A Minibinder Against dUTP Diphosphatase

The surface of dUTP diphosphatase covered by this binder was an extended stretch, mostly loop, offering exposed backbone, hydrophobic side chains and positive charges. Every effect described here comes from computed structures and a computed assessment of their interfaces, and none was confirmed by experiment.

Target sequence: MTNTLQVKLLSENARMPERNHKTDAGYDIFSAETVVLEPQEKAVIKTDVAVSIPEGYVGLLTSRSGVSSKTHLVIETGKIDAGYHGNLGINIKNDNETLESEYISNFGRSPSGIDGQYALLPVTDKILCMNGSYVINKGDKLAQLVIVPIWTPELKQVEEFESVSERGAKGFGSSGV

Starting binder sequence: MEFEKNGIIYRADVEKIADYPEGAIYDIIASRADEPDLALLFAEFISEDQVEDRAEEAVDLVAR

Modelled complex:
Amino acid sequence: MTNTLQVKLLSENARMPERNHKTDAGYDIFSAETVVLEPQEKAVIKTDVAVSIPEGYVGLLTSRSGVSSKTHLVIETGKIDAGYHGNLGINIKNDNETLESEYISNFGRSPSGIDGQYALLPVTDKILCMNGSYVINKGDKLAQLVIVPIWTPELKQVEEFESVSERGAKGFGSSGV
Amino acid sequence: MEFEKNGIIYRADVEKIADYPEGAIYDIIASRADEPDLALLFAEFISEDQVEDRAEEAVDLVAR
Repeated sequence: MTNTLQVKLLSENARMPERNHKTDAGYDIFSAETVVLEPQEKAVIKTDVAVSIPEGYVGLLTSRSGVSSKTHLVIETGKIDAGYHGNLGINIKNDNETLESEYISNFGRSPSGIDGQYALLPVTDKILCMNGSYVINKGDKLAQLVIVPIWTPELKQVEEFESVSERGAKGFGSSGV
Repeated sequence: MEFEKNGIIYRADVEKIADYPEGAIYDIIASRADEPDLALLFAEFISEDQVEDRAEEAVDLVAR
């Protein structure tokens, strides 16, 4: 019996998640689509991947340093519940500022790829975007999935804690609160 | 316009799109001269005396 996670590829555009090194925390997750994000735009990018996370675990679909360190793309971590078998979506925002100059509205430059470099594109595509736009291409290594054990006990409301803690309520200057 | 960077010839095709009192909008299309179908496209509001420098900057980005 191997230690395995069941994975479904939901379309031809899906790519199997990969973990390249034994010490990596996460599996690389790829975009199944091409999307342009102008400054301040948000999207949910399809992966066309589904996973069967077992009870007692959560999937964290989150950023990778190769993208977050080179771009203004911000991924909000998704929490993938045990038993969720739907298409995983990457919640992403282009955090670049919008230009306010009336002289450059709707004119700009080729978008940048997820490596932070301007994309060389076929001239026939004629993609001009607001300055600070990104193109996410199908097959881009956009995010990662980290699988973490979780403790989900029943909650018990109390008026007093049953044991004394040395920390107590002393998180913020205890004598001065 | 053509620029040579490290033995490779690059091309910037420049077209004035619109005129205004303070400058004009130019389309700048920069590529390798031997691969003109893959390009960076800039639409820039600049003065005419800035065009060559801006075109070379676009070529420098292609050459990276």

Residues numbered up to 64 belong to the binder, and those above 100 to the target. Initially, the binder's fourth strand and the loop before it formed backbone hydrogen bonds with target G108, S110, L121 and V123, while its helix lay against Y118 and L120. Each candidate was made from the best design so far, the incumbent, and compared with it.

1. With I17→L, E22→H, I29→T and L41→W, predicted affinity rose, and the candidate became the incumbent. On the fourth strand, W41 kept leucine's hydrogen bonds to target S110 and its contacts with K126 and L128, and also reached L121 and V123. The other new residues made no lasting target contact. Elsewhere, binder D27 gained a salt bridge to K126, and R64 a hydrogen bond to the Y118 backbone. The broad indole ring was a plausible source of the gain, although it was not tested alone.

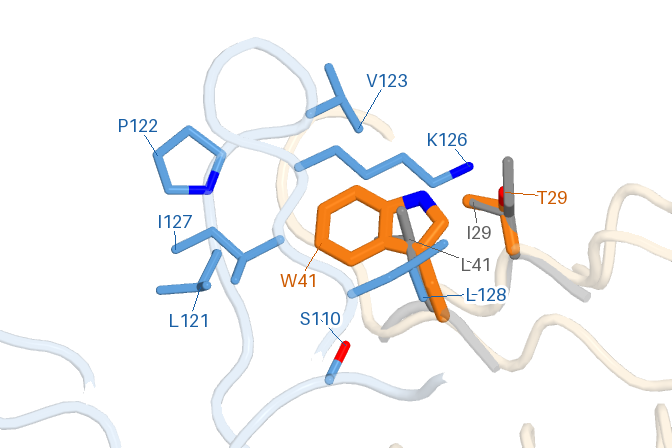
Binder L41→W and I29→T with target S110, L121, V123, K126 and L128, showing old side chains in gray, new ones in orange and target residues in blue. Each close-up shows one of several predicted models, with close polar atoms joined by dashes; the text follows the consensus of the predictions, so the two can differ.

2. The combination D27→W, L38→F, L40→Q and F45→L was predicted to be damaging and was dropped. On the third strand, W27 lay against target K126 and L128 but gave up the salt bridge. F38 lost touch with L121, L45 lost F107, and Q40 exchanged hydrophobic contact with L120 for a hydrogen bond to R109. The new contacts apparently did not repay these losses, though no single substitution could be blamed.

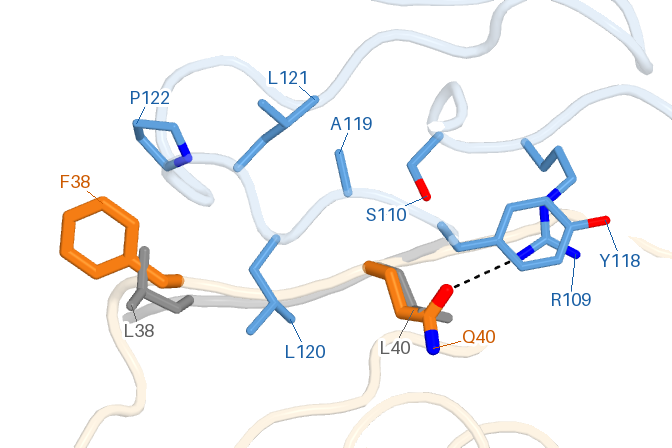
Binder L40→Q and L38→F with target R109, L120, L121 and P122.

3. After I25→K, W41→G, Q50→E and L61→K, predicted binding was sharply reduced, and the incumbent stayed. No reliable binding arrangement emerged. Binder I25 had rested on target F107 and L61 on Y118, so both lysines put charge where hydrocarbon had met an aromatic ring. Glycine removed the entire indole at position 41, whereas Q50, in the helix, had had no regular contact to lose. Any of the three interface changes might have been responsible.

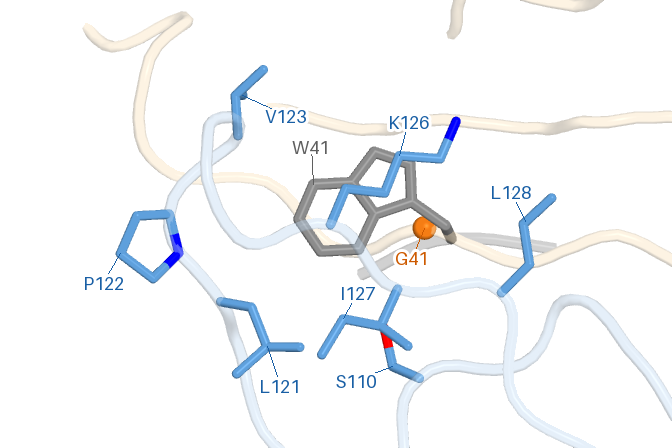
Binder W41→G with target S110, L121, V123, K126 and L128.

4. Predicted affinity fell steeply with I25→K and L38→N, which were rejected. The candidate could not be placed on the target with confidence. In the loop before the fourth strand, L38 had covered target L121 and P122, a nonpolar patch probably ill suited to asparagine. K25 again replaced a hydrophobic partner of F107, and the two effects could not be separated.

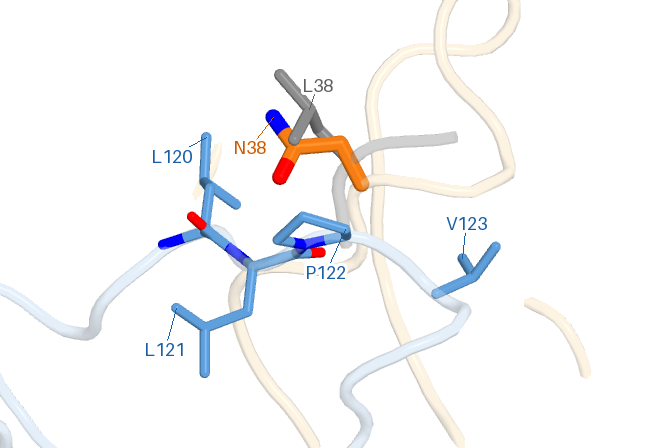
Binder L38→N, laid onto the incumbent's pose, with target L120, L121, P122 and V123.

5. The pair E44→P and S47→D was predicted to be advantageous and was carried forward. Strand residue E44 had formed a salt bridge with target R109, whereas proline only grazed S105 and N106. Position 47, in a loop, stayed clear of the target. Binder T29 gained a hydrogen bond to K126, and W41 gained one to the I127 backbone, touching S110 but leaving V123. Binder F42 lost contact with Y118. Proline may have stiffened the strand in a useful shape, but the pair showed only that the salt bridge was dispensable.

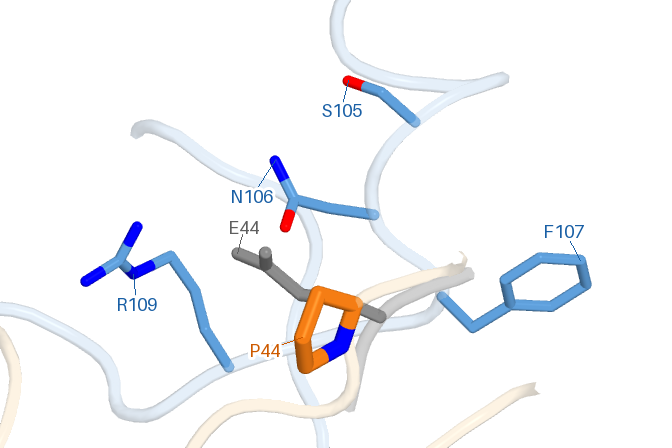
Binder E44→P with target S105, N106, F107 and R109.

6. F45→H improved predicted binding and gave a new incumbent. Phenylalanine, on the fourth strand, had touched target F107 and made a backbone hydrogen bond with S105. Histidine instead settled against N106, while binder L17 and A43 came into contact with F107. A smaller, more polar ring may have suited the polar neighbors here while leaving F107 open to other partners.

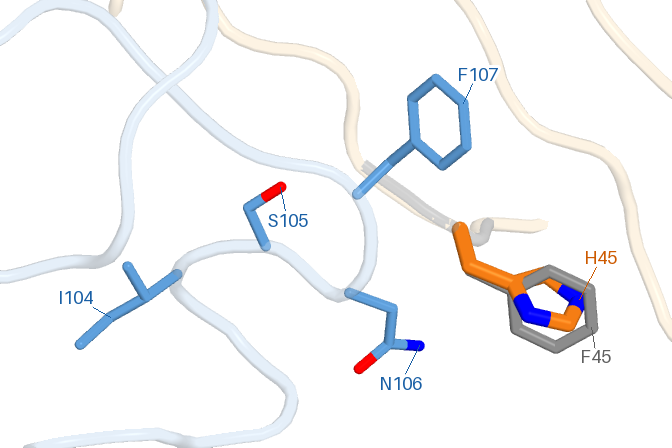
Binder F45→H with target I104, S105, N106 and F107.

7. Predicted affinity rose with A58→L, and the substitution was kept. Alanine at this helix position had made no persistent target contact, and leucine merely brushed R109, but binder L40 now also touched Y118. Direct contact explained little of the gain. The larger side chain may have filled space between helix and sheet, supporting the residues that faced the target.

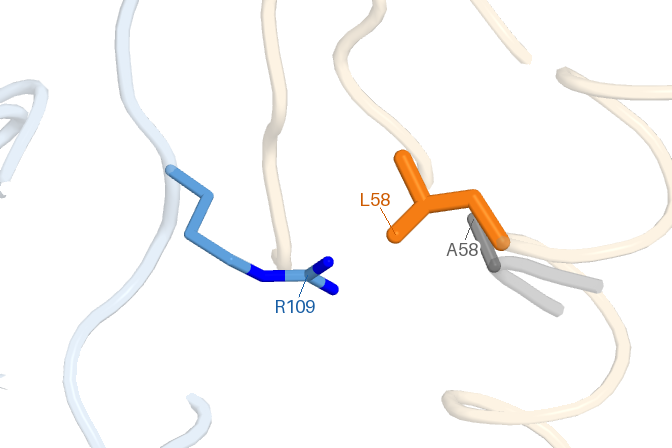
Binder A58→L with target R109.

8. Together, I25→V and L40→Y were predicted to be severely damaging and were discarded. The modelled complex had no dependable arrangement. L40 had fitted against target Y118, A119 and L120, where a rigid tyrosine ring may have been too bulky. Valine also shortened the side chain that had reached F107, so either change could have mattered.

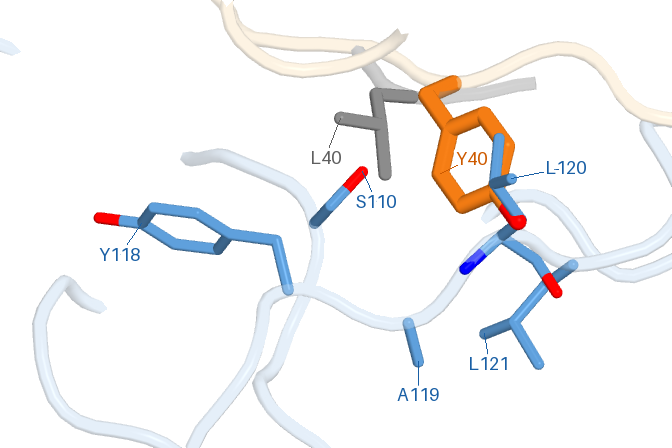
Binder L40→Y, laid onto the incumbent's pose, with target Y118, A119, L120 and L121.

9. W41→V greatly reduced predicted binding and was not retained. Tryptophan had spanned target R109, S110, L121 and K126 and hydrogen-bonded to the I127 backbone. With valine, the binder's placement became uncertain. This single substitution suggested that hydrophobicity alone was insufficient, since a short branched side chain offers neither the indole's broad face nor its hydrogen-bond donor.

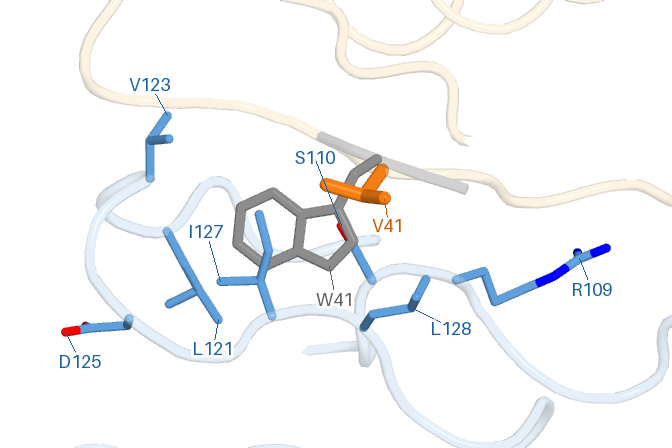
Binder W41→V with target R109, S110, L121, I127 and L128.

10. With V62→R, predicted affinity fell sharply, leaving the incumbent in place. V62, near the end of the helix, had rested against target L120, and the arginine candidate yielded no trustworthy complex. A long, charged side chain was probably a poor replacement in this small hydrophobic contact.

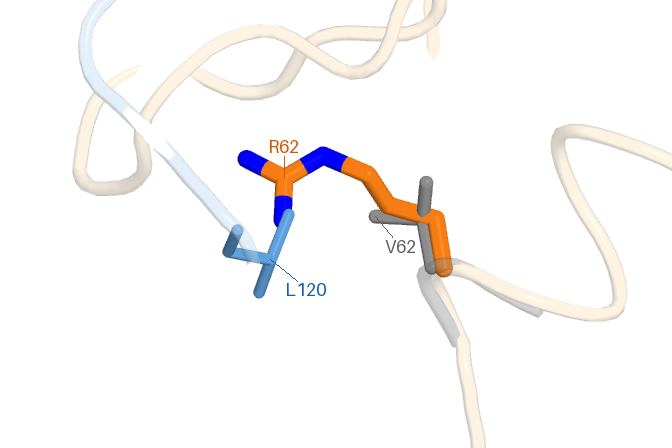
Binder V62→R, laid onto the incumbent's pose, with target L120.

11. The set D27→W, L40→I, W41→Q and R64→N was predicted to be highly damaging and was rejected. Q41 preserved the hydrogen bonds to target S110 but none of the indole's other contacts. W27 again traded its salt bridge for contact with K126 and L128, and binder T29 lost its bond to K126. I40 held Y118 and L120 but lost A119, while N64 let go of Q117. Keeping the backbone pairing with S110 was evidently not enough to offset these combined losses.

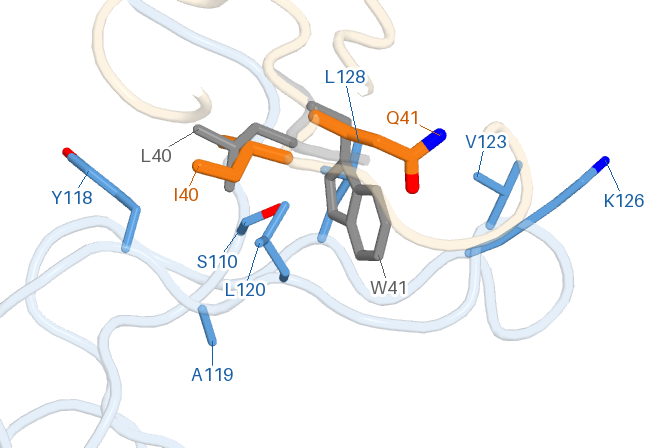
Binder W41→Q and L40→I with target S110, Y118, A119, L120, K126 and L128.

12. Predicted binding was much reduced by L40→F, so leucine stayed. Phenylalanine kept contact with target L120 but met L121 and P122 in place of Y118 and A119. Binder I25 lost F107, L38 lost L121, and A43 lost its backbone hydrogen bond to F107. The ring appeared to displace the binder, implying that shape mattered here as well as hydrophobicity.

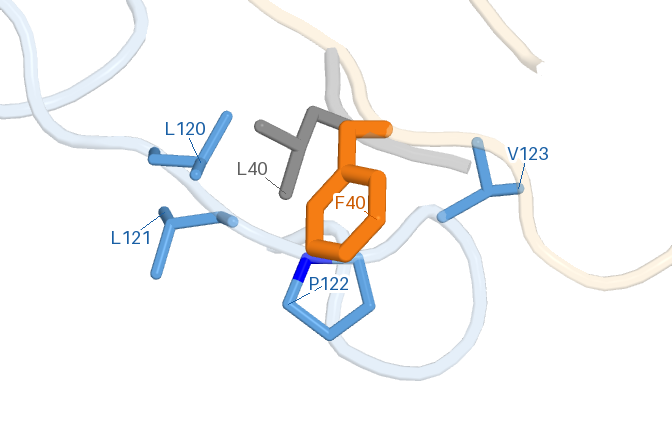
Binder L40→F with target L120, L121 and P122, the old binder laid onto the new pose.

13. R64→S was predicted to be tolerated, with affinity essentially unchanged, and the incumbent was retained. The terminal arginine had lain against target Q117 and hydrogen-bonded to it, whereas serine made no lasting contact. That interaction seemed to contribute little, as is common at a mobile, solvent-exposed chain end.

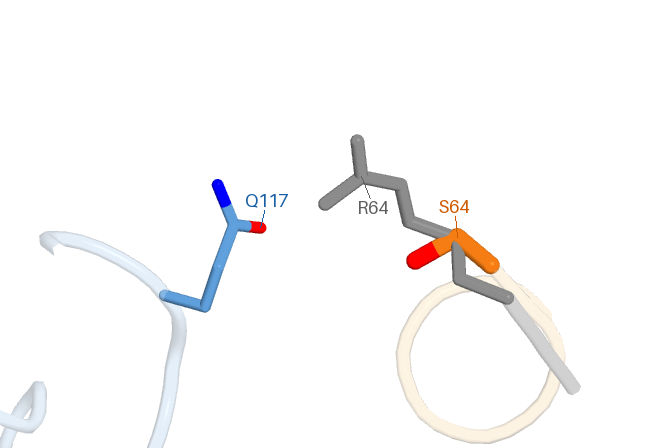
Binder R64→S with target Q117.

14. Predicted affinity fell markedly with L58→R, which was set aside. Where leucine had lightly touched target R109, arginine brought a second positive charge close to it, and binder A43 lost its backbone hydrogen bond to F107. Repulsion was a likely cause, perhaps compounded by the loss of leucine's hydrophobic support.

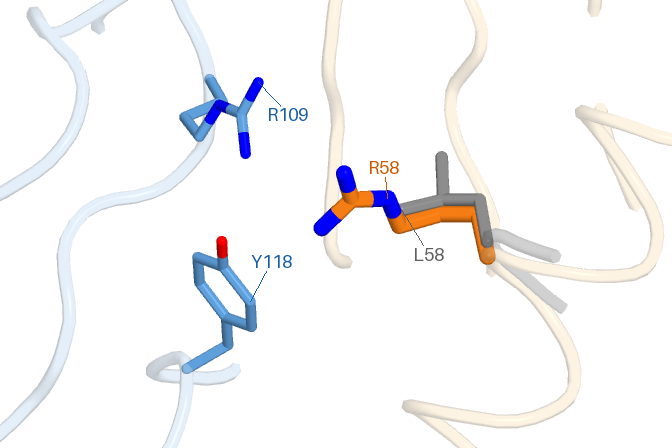
Binder L58→R with target R109 and Y118.

15. The candidate carrying L17→I, W41→L, H45→F and L61→K had greatly reduced predicted binding and was discarded. It found no well-defined position on the target. The substitutions altered L17, which had grazed target F107, and removed both the indole and the histidine, which in this incumbent bonded to the backbone of I104 and S105. The first three restored starting residues that had been compatible with a modelled complex. Suspicion therefore fell partly on K61, replacing a hydrophobic partner of Y118, although it was never tested alone.

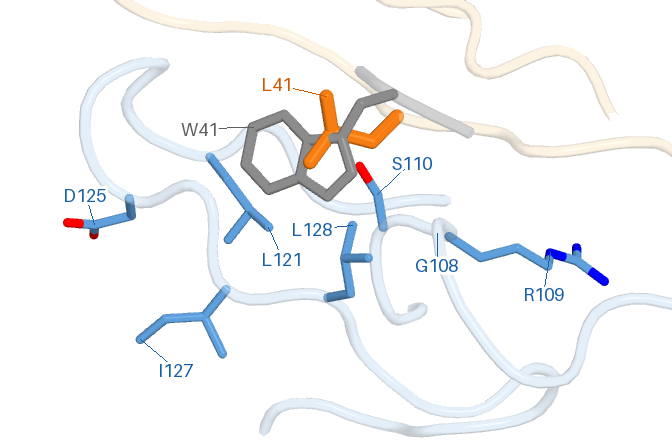
Binder W41→L with target R109, S110, L121, I127 and L128.

16. A43→Y was predicted to be damaging, and alanine was kept. Tyrosine preserved this strand position's backbone hydrogen bonds to target F107 and G108 and its contact with L128, and added contact with F107. The contacts did not explain the decline, though a large ring may have strained the closely paired backbones.

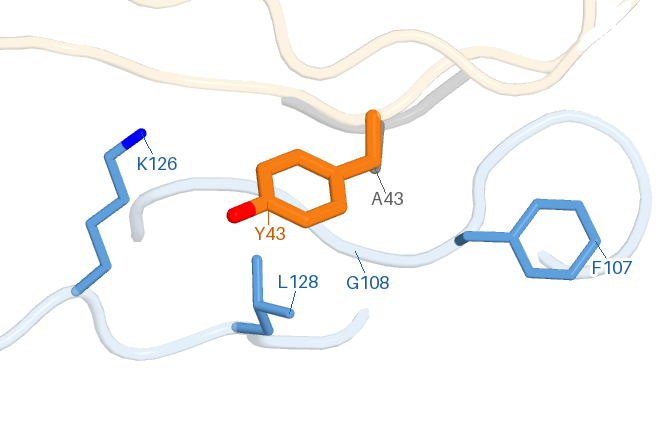
Binder A43→Y with target F107, G108, K126 and L128.

The best design was candidate 7, which carried I17→L, E22→H, I29→T, L41→W, E44→P, F45→H, S47→D and A58→L. Its predicted binding was far better than that of the starting design, and its interface was modelled with confidence.

Final binder sequence: MEFEKNGIIYRADVEKLADYPHGAIYDITASRADEPDLALWFAPHIDEDQVEDRAEELVDLVAR

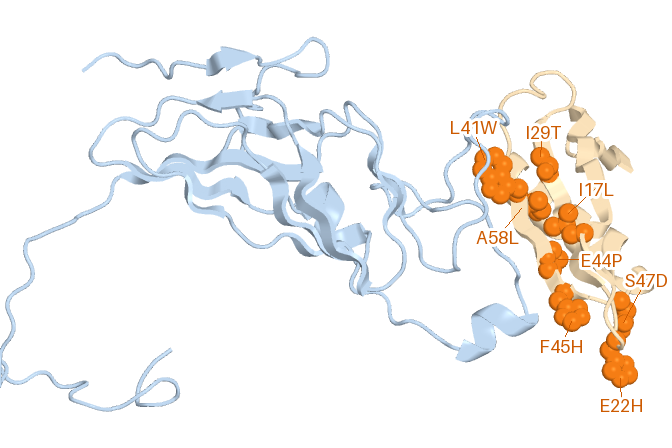
The whole final complex, with the target in pale blue, the binder in pale orange and side chains that differ from the start as orange spheres.

The predictions favored a binder whose residues 37 to 45 paired with the target's exposed backbone, from V123 and L121 to S110, G108, F107 and S105. Along this segment they favored tryptophan at 41, for its breadth and its bond to I127, leucine at 40 against Y118 to L120, a small residue at 43 and histidine at 45. In the helix, they favored leucine at 58 and a compact hydrophobic residue at 62 against L120. Hydrophobic I25, L38 and L61, and the polar partners of target K126, D27 and T29, also appeared worth keeping, though they were changed only in combinations. The salt bridge from position 44 and the terminal contact with Q117 were expendable. The changes to avoid, by prediction, were aromatic rings at 40 or 43, a small side chain at 41, and arginine at 58 or 62, beside target R109 and L120 respectively.